A tyrosine flanked by a serine and an aspartate marks a loop on the SbsA Ig-like domain-containing protein from Chloroflexota, the target of this nanobody. Nothing here is measured in a lab: the structures are computed, as is the ranking of each design.

The target sequence, possibly one domain of the protein: MARNQVTPTSGLSTSENSETATFTVALATVPEFAVDVAITSLDVTEGLVRIPSGTSASSLTLSFAADISALTPQTVVVAGQSYDVGTEPAGTVYTVQVGSVSSSDTGYAAIDPDNIVATNLDFP

The starting nanobody: EVQLQASGGGFVQPGGSLRLSCAASGYTLKYMSVGWFRQAPGKEREFVSAIGFKGDGSTYYADSVKGRFTISRDNSKNTVYLQMNSLRAEDTATYYCAPISERRLGNENVKPKYWGQGTQVTVSS

Modelled complex:
Amino acid sequence: MARNQVTPTSGLSTSENSETATFTVALATVPEFAVDVAITSLDVTEGLVRIPSGTSASSLTLSFAADISALTPQTVVVAGQSYDVGTEPAGTVYTVQVGSVSSSDTGYAAIDPDNIVATNLDFP
Amino acid sequence: EVQLQASGGGFVQPGGSLRLSCAASGYTLKYMSVGWFRQAPGKEREFVSAIGFKGDGSTYYADSVKGRFTISRDNSKNTVYLQMNSLRAEDTATYYCAPISERRLGNENVKPKYWGQGTQVTVSS
């Protein structure tokens, strides 16, 4: 069955002191066509996304070829942000969305987005 | 870090109107709360207005501008606007927009860390 394998989907901690968290995305099956998966921060003031060697942005795209390499997890870094002065002892919860999916593979193109829950902590 | 650029300032007579724009390059404002601030010569920057992104987008205004200024969001243009009507001499300032945390929308004492360039608004005869 066509699906993204996202690990983990909760418990990610970032911080206003630029501490990061990671999750991985893989396809559960080899697709018939290349699959592009969008990764989007749904609260840009709390967190941004990047690949490990890249620059942080509000969104990025992971590309999976139509072969067995699609089963190999790709890493996304979630980087905590700080845009104003203040303290929040419990941190601020925000979402990173995995999806939409763009592909000629009709199974993968039909996948609903997954949500990743992160907490952006004050300075540790 | 995201820096937002304010534009649309100018010279206007008392009672006039201006619309300011707030834009970001490379970042979507759809998932960002935005605040407007202003600074007159010799004064501290002060809060003017803020707009959230969750739900219908809550709006907040300083008492000095309520009923005269309207903040709005157009996600199709990736822009936040500040419509300023019934302008007064005391509205003369450099206006800035900045990202703020959603949880601080109603807090007029919010202190953004990152500032882009502002736009000058001058209200005089």

Numbering is sequential along each chain, without an antibody scheme. The tyrosine is target Y83, and binder V2, P99, K113 and Y114 gather around it. CDR3 runs along target S82 to G86, while CDR1 lies against T40, L42, V44, L48 and A57. Each design mutates the working design, the best so far, and is compared with it.

What does I to L at position 100, in CDR3, do? The design ranks about the same. The isoleucine only brushes target T45 and D84, and the leucine makes a backbone hydrogen bond to T45. The two similar hydrophobic side chains seem interchangeable, and I100 stays.

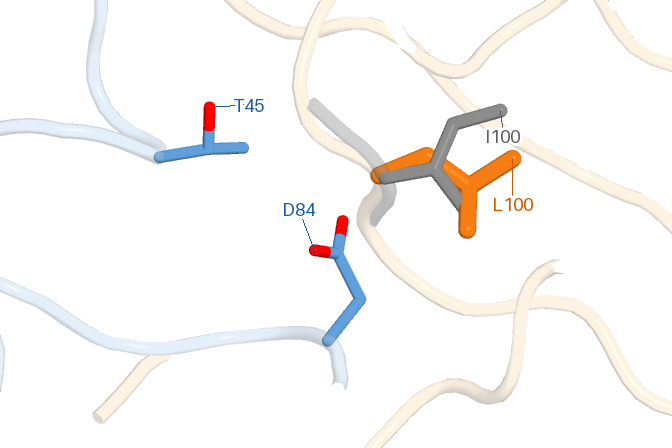
I to L at position 100 near target T45 and D84, with the old side chain gray, the new one orange and target residues blue. The close-ups each come from a single predicted structure, whose polar contacts are dashed; the text goes by what most predictions agree on, which may be fewer bonds.

How does R to A at position 104, in CDR3, fare? The ranking hardly moves. The arginine forms a salt bridge with target D84 and lies against G86, whereas alanine only grazes D84 and T87. Binder R103 gains a salt bridge to target E88, which may offset the loss. The mutation is not kept.

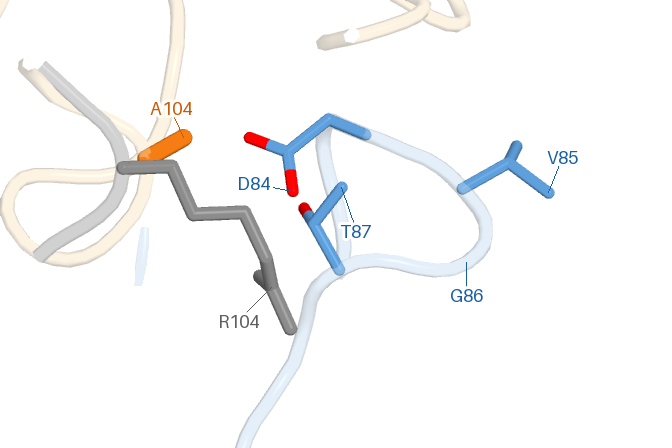
R to A at position 104, with target D84 to T87.

What if Y to K at position 31, in CDR1, joins two CDR3 mutations, S to T at position 101 and R to P at position 104? The design ranks far worse and is dropped. Originally, binder Y31 rests on target T40 and L42 and shares a backbone hydrogen bond with V44, while binder S101 and R104 both engage target D84. The variant has no reliable placement, and no single mutation can be blamed.

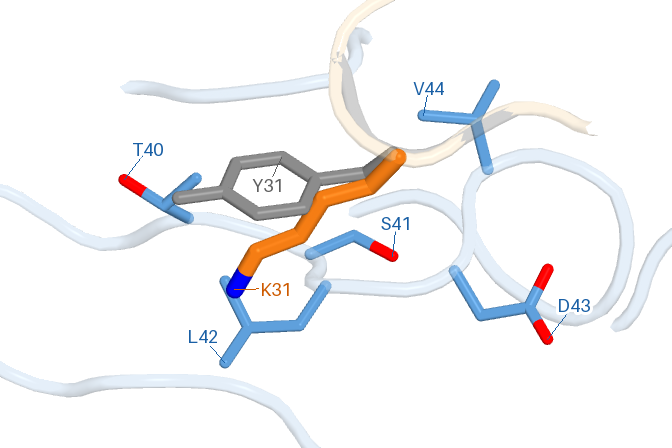
Y to K at position 31, with the variant laid onto the earlier pose beside target T40 to V44.

And M to V at position 32, in CDR1? This ranks worse, so M32 remains. The methionine presses against target V44, while the valine design's position is uncertain. A short, branched side chain may fail to reach that hydrophobic partner.

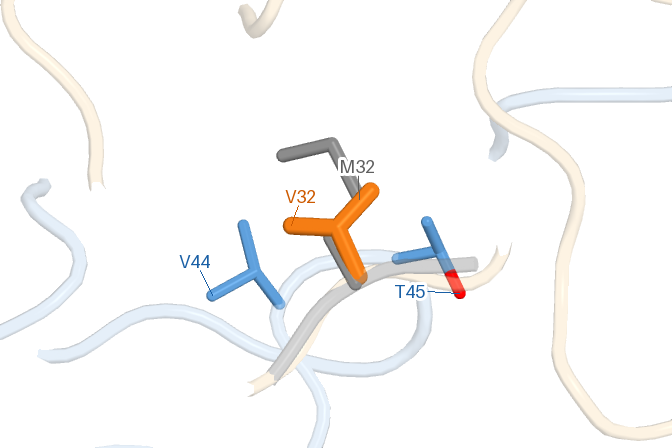
M to V at position 32, with target V44 and T45.

What comes of Y to E at position 31 alone? The design ranks worse and is set aside, with no dependable pose. Glutamate lacks the ring that covers target T40 and L42, and it would put a negative charge near target D43. Either could contribute.

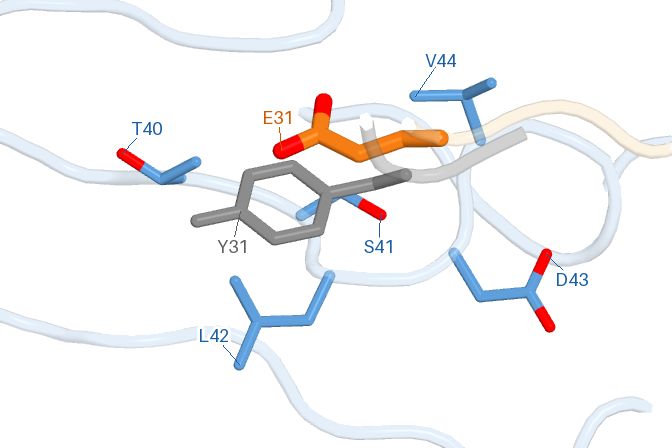
Y to E at position 31, with target T40 to V44.

Does N to S at position 107, in CDR3, make a difference? The ranking is essentially unchanged, and N107 stays. Neither residue touches the target consistently, so swapping these small polar side chains presumably leaves the interface alone.

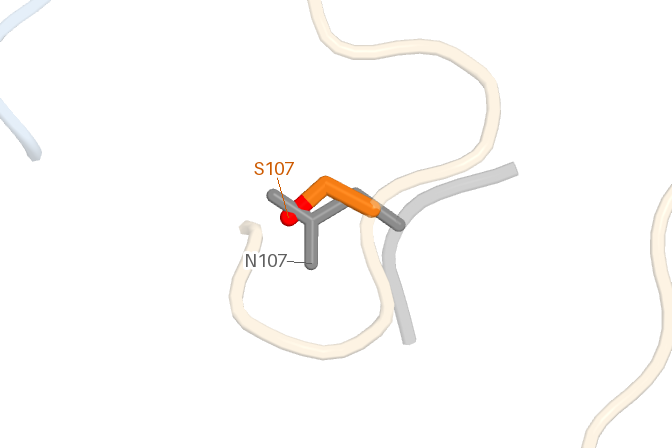
N to S at position 107, with no target residue near enough to draw.

How about Y to F at position 31, F to G at position 53 and V to I at position 110 together? The combination ranks worse and is discarded. Binder F31 keeps the ring but loses the hydroxyl, G53 in CDR2 removes a ring that leans on target D43, and I110 enlarges a CDR3 side chain touching target D84. The pose is uncertain and the effects cannot be separated, so whether phenylalanine alone would serve remains open.

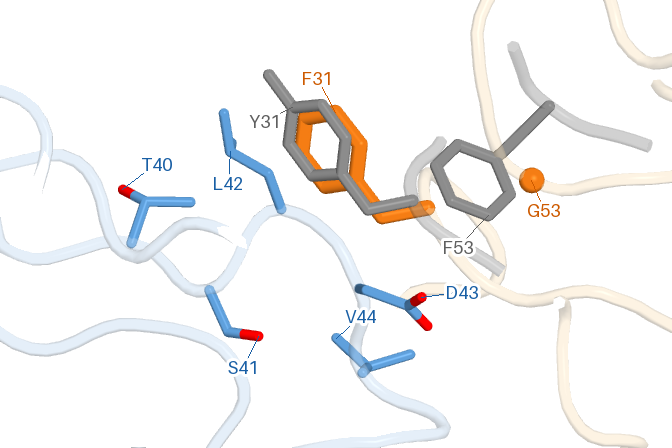
Y to F at position 31 and F to G at position 53, with target T40 to V44.

What happens with Y to S at position 31? It ranks worse, again without a trustworthy pose, and Y31 stays. Serine is uncharged, so repulsion cannot explain both this result and the glutamate one. Both could in principle make the backbone bond to target V44, which points to the tyrosine's packing on T40 and L42 as the likely shared loss.

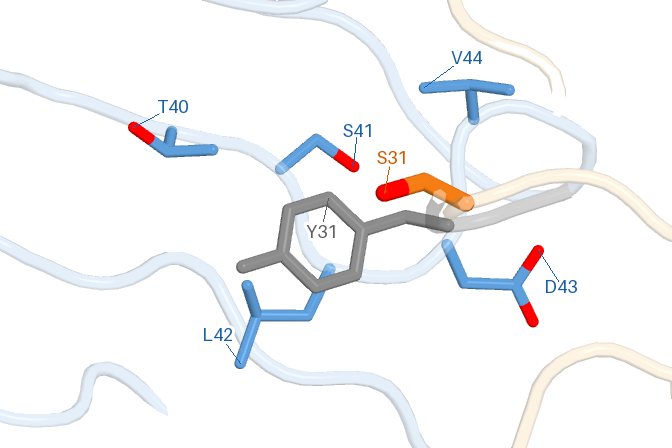
Y to S at position 31, with target T40 to V44.

Where does S to K at position 101 lead? The design ranks better and becomes the working design. The serine hydrogen bonds to target D84. The lysine forms salt bridges with target E16 and E46, hydrogen bonds to the backbone of T45 and Q81, and lies against E46 and D84. Binder R103 also gains a salt bridge to target E88. A long side chain with a positive tip appears well matched to this cluster of carboxylates and backbone oxygens.

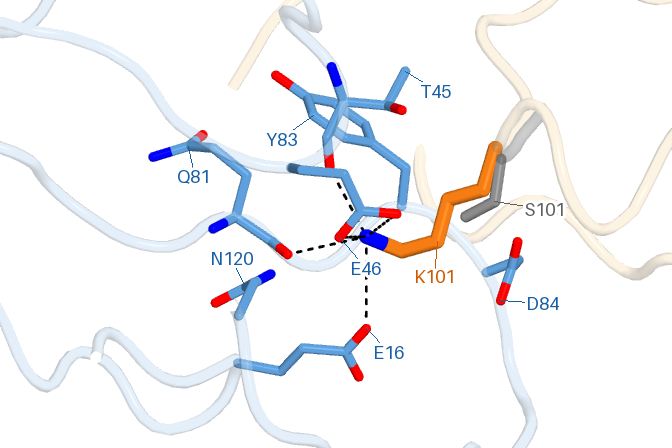
S to K at position 101, with target residues including E16, T45, E46, Q81 and D84.

What is the effect of Y to N at position 27, I to L at position 100 and P to L at position 112? Together they rank better, and all three are carried forward. In CDR1, Y27 touches target L48 and A57 and hydrogen bonds to the backbone of S56, but N27 has no lasting contact. The CDR3 positions only skim the target before and after, 100 at T45 and 112 at Y83 and D84. Binder V2 stops packing on target Y83, and binder K101 on target D84. The contacts do not explain the gain, and no one mutation can take the credit.

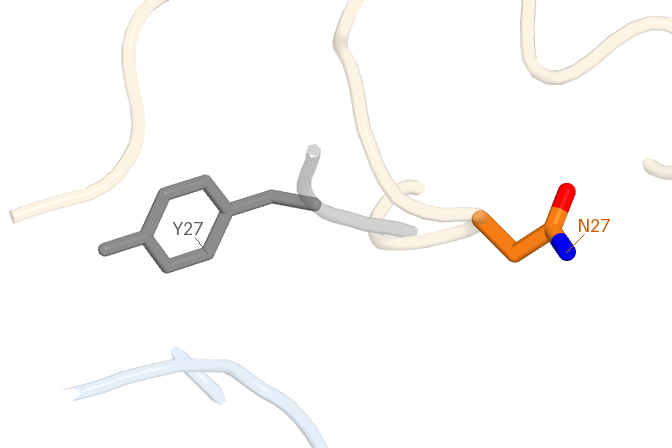
Y to N at position 27, with the old binder laid onto the new pose and no target residue near enough to draw.

How does L to K at position 100 turn out? It ranks far worse, and L100 is retained. The leucine scarcely meets target T45, yet the lysine design cannot be placed reliably, so lost contacts explain little. Since isoleucine and leucine both serve, a hydrophobic side chain here may support the shape of CDR3.

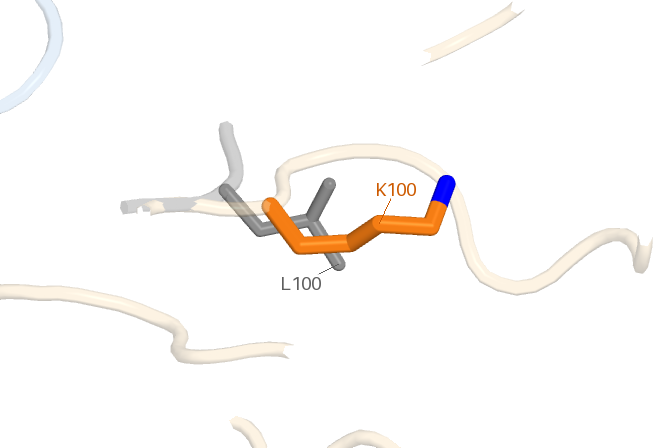
L to K at position 100, with the variant laid onto the earlier pose and no target residue near enough to draw.

What about K to H at position 101? The design ranks worse, so the lysine stays. Histidine hydrogen bonds to target T45, E46 and the backbone of Y83, and nestles against these and S82, while binder R103 adds packing on target T92. But the salt bridges from position 101 to target E16 and E46 are gone. A shorter, mostly neutral ring apparently cannot replace the charge, however snugly it sits.

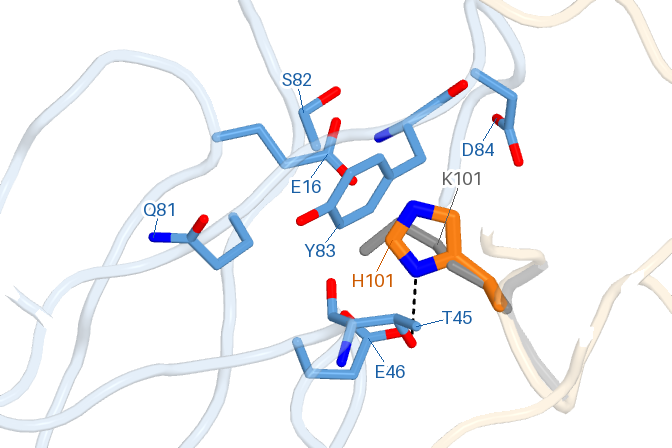
K to H at position 101, with target E16, T45, E46 and Q81 to D84.

What does Y to K at position 114, at the end of CDR3, bring? It ranks better and joins the working design. By now the tyrosine only grazes target S82 and Y83, and the lysine makes no stable contact. Elsewhere, binder N27 gains a hydrogen bond to target S58. The benefit may be indirect, through a small adjustment of the loops or extra positive charge near an acidic site.

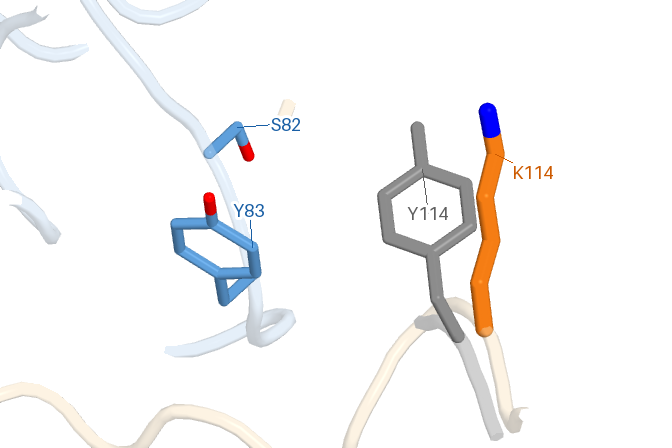
Y to K at position 114, with target S82 and Y83.

How does K to S at position 101, restoring the starting residue, play out? The design ranks far worse, and K101 is kept. Serine hydrogen bonds to target E46 but loses the salt bridges and the bonds to the backbone of T45 and Q81. New packing of binder K113 on target S82 does not compensate. As with histidine, the likely shortfall is reach and charge.

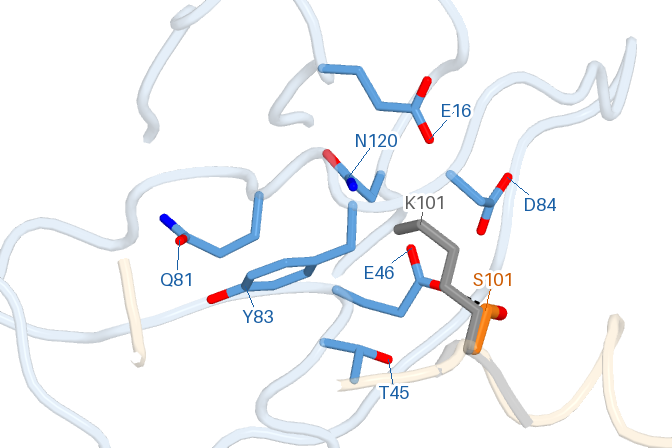
K to S at position 101, with target residues including E16, T45, E46 and Q81.

What follows from R to W at position 103, in CDR3? It ranks far worse and is not adopted. The arginine forms salt bridges with target E16, E46 and E88 and hydrogen bonds to T92. Tryptophan instead settles against target F33 and S104 in a shifted pose, and binder E1 and V2 lose their hold on target Q81 and Y83. The arginine's charge probably helps anchor the whole nanobody.

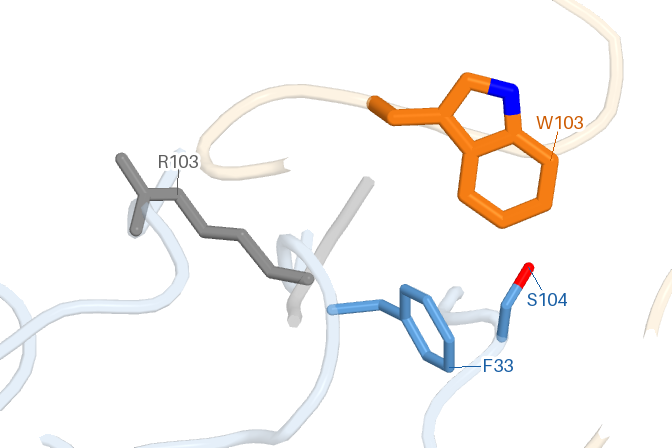
R to W at position 103, with the old binder laid onto the new pose beside target F33 and S104.

The best design overall carries N27, L100, K101, L112 and K114. It ranks far better than the start, and its interface is predicted with confidence.

Its sequence: EVQLQASGGGFVQPGGSLRLSCAASGNTLKYMSVGWFRQAPGKEREFVSAIGFKGDGSTYYADSVKGRFTISRDNSKNTVYLQMNSLRAEDTATYYCAPLKERRLGNENVKLKKWGQGTQVTVSS

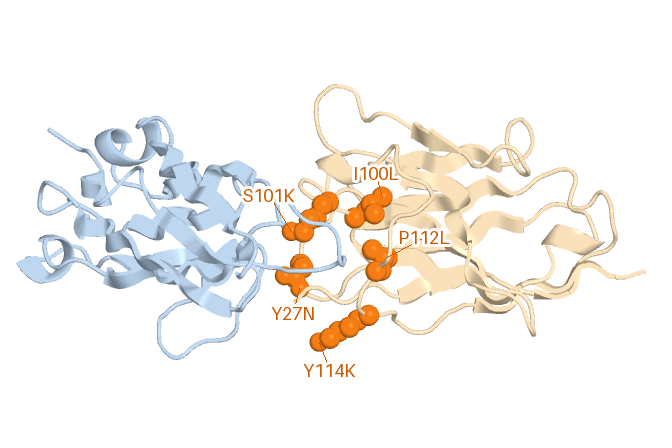
The final complex, target pale blue and binder pale orange, with side chains that differ from the start as orange spheres.

For this target, the predictions favor long, positive side chains at binder positions 101 and 103: lysine reaching target E16 and E46, and arginine reaching those and E88. They also favor tyrosine at 31 over target T40 and L42, methionine at 32 against target V44, and isoleucine or leucine at 100. In the modelled complex, binder V2, K111 and K113 make backbone hydrogen bonds with target Y83 and V85, though these positions go untested. Binder positions 104 and 107 tolerate the substitutions tried, and lysine is preferred to tyrosine at 114. The predictions argue against serine or histidine at 101, tryptophan at 103, lysine at 100, valine at 32, and serine or glutamate at 31.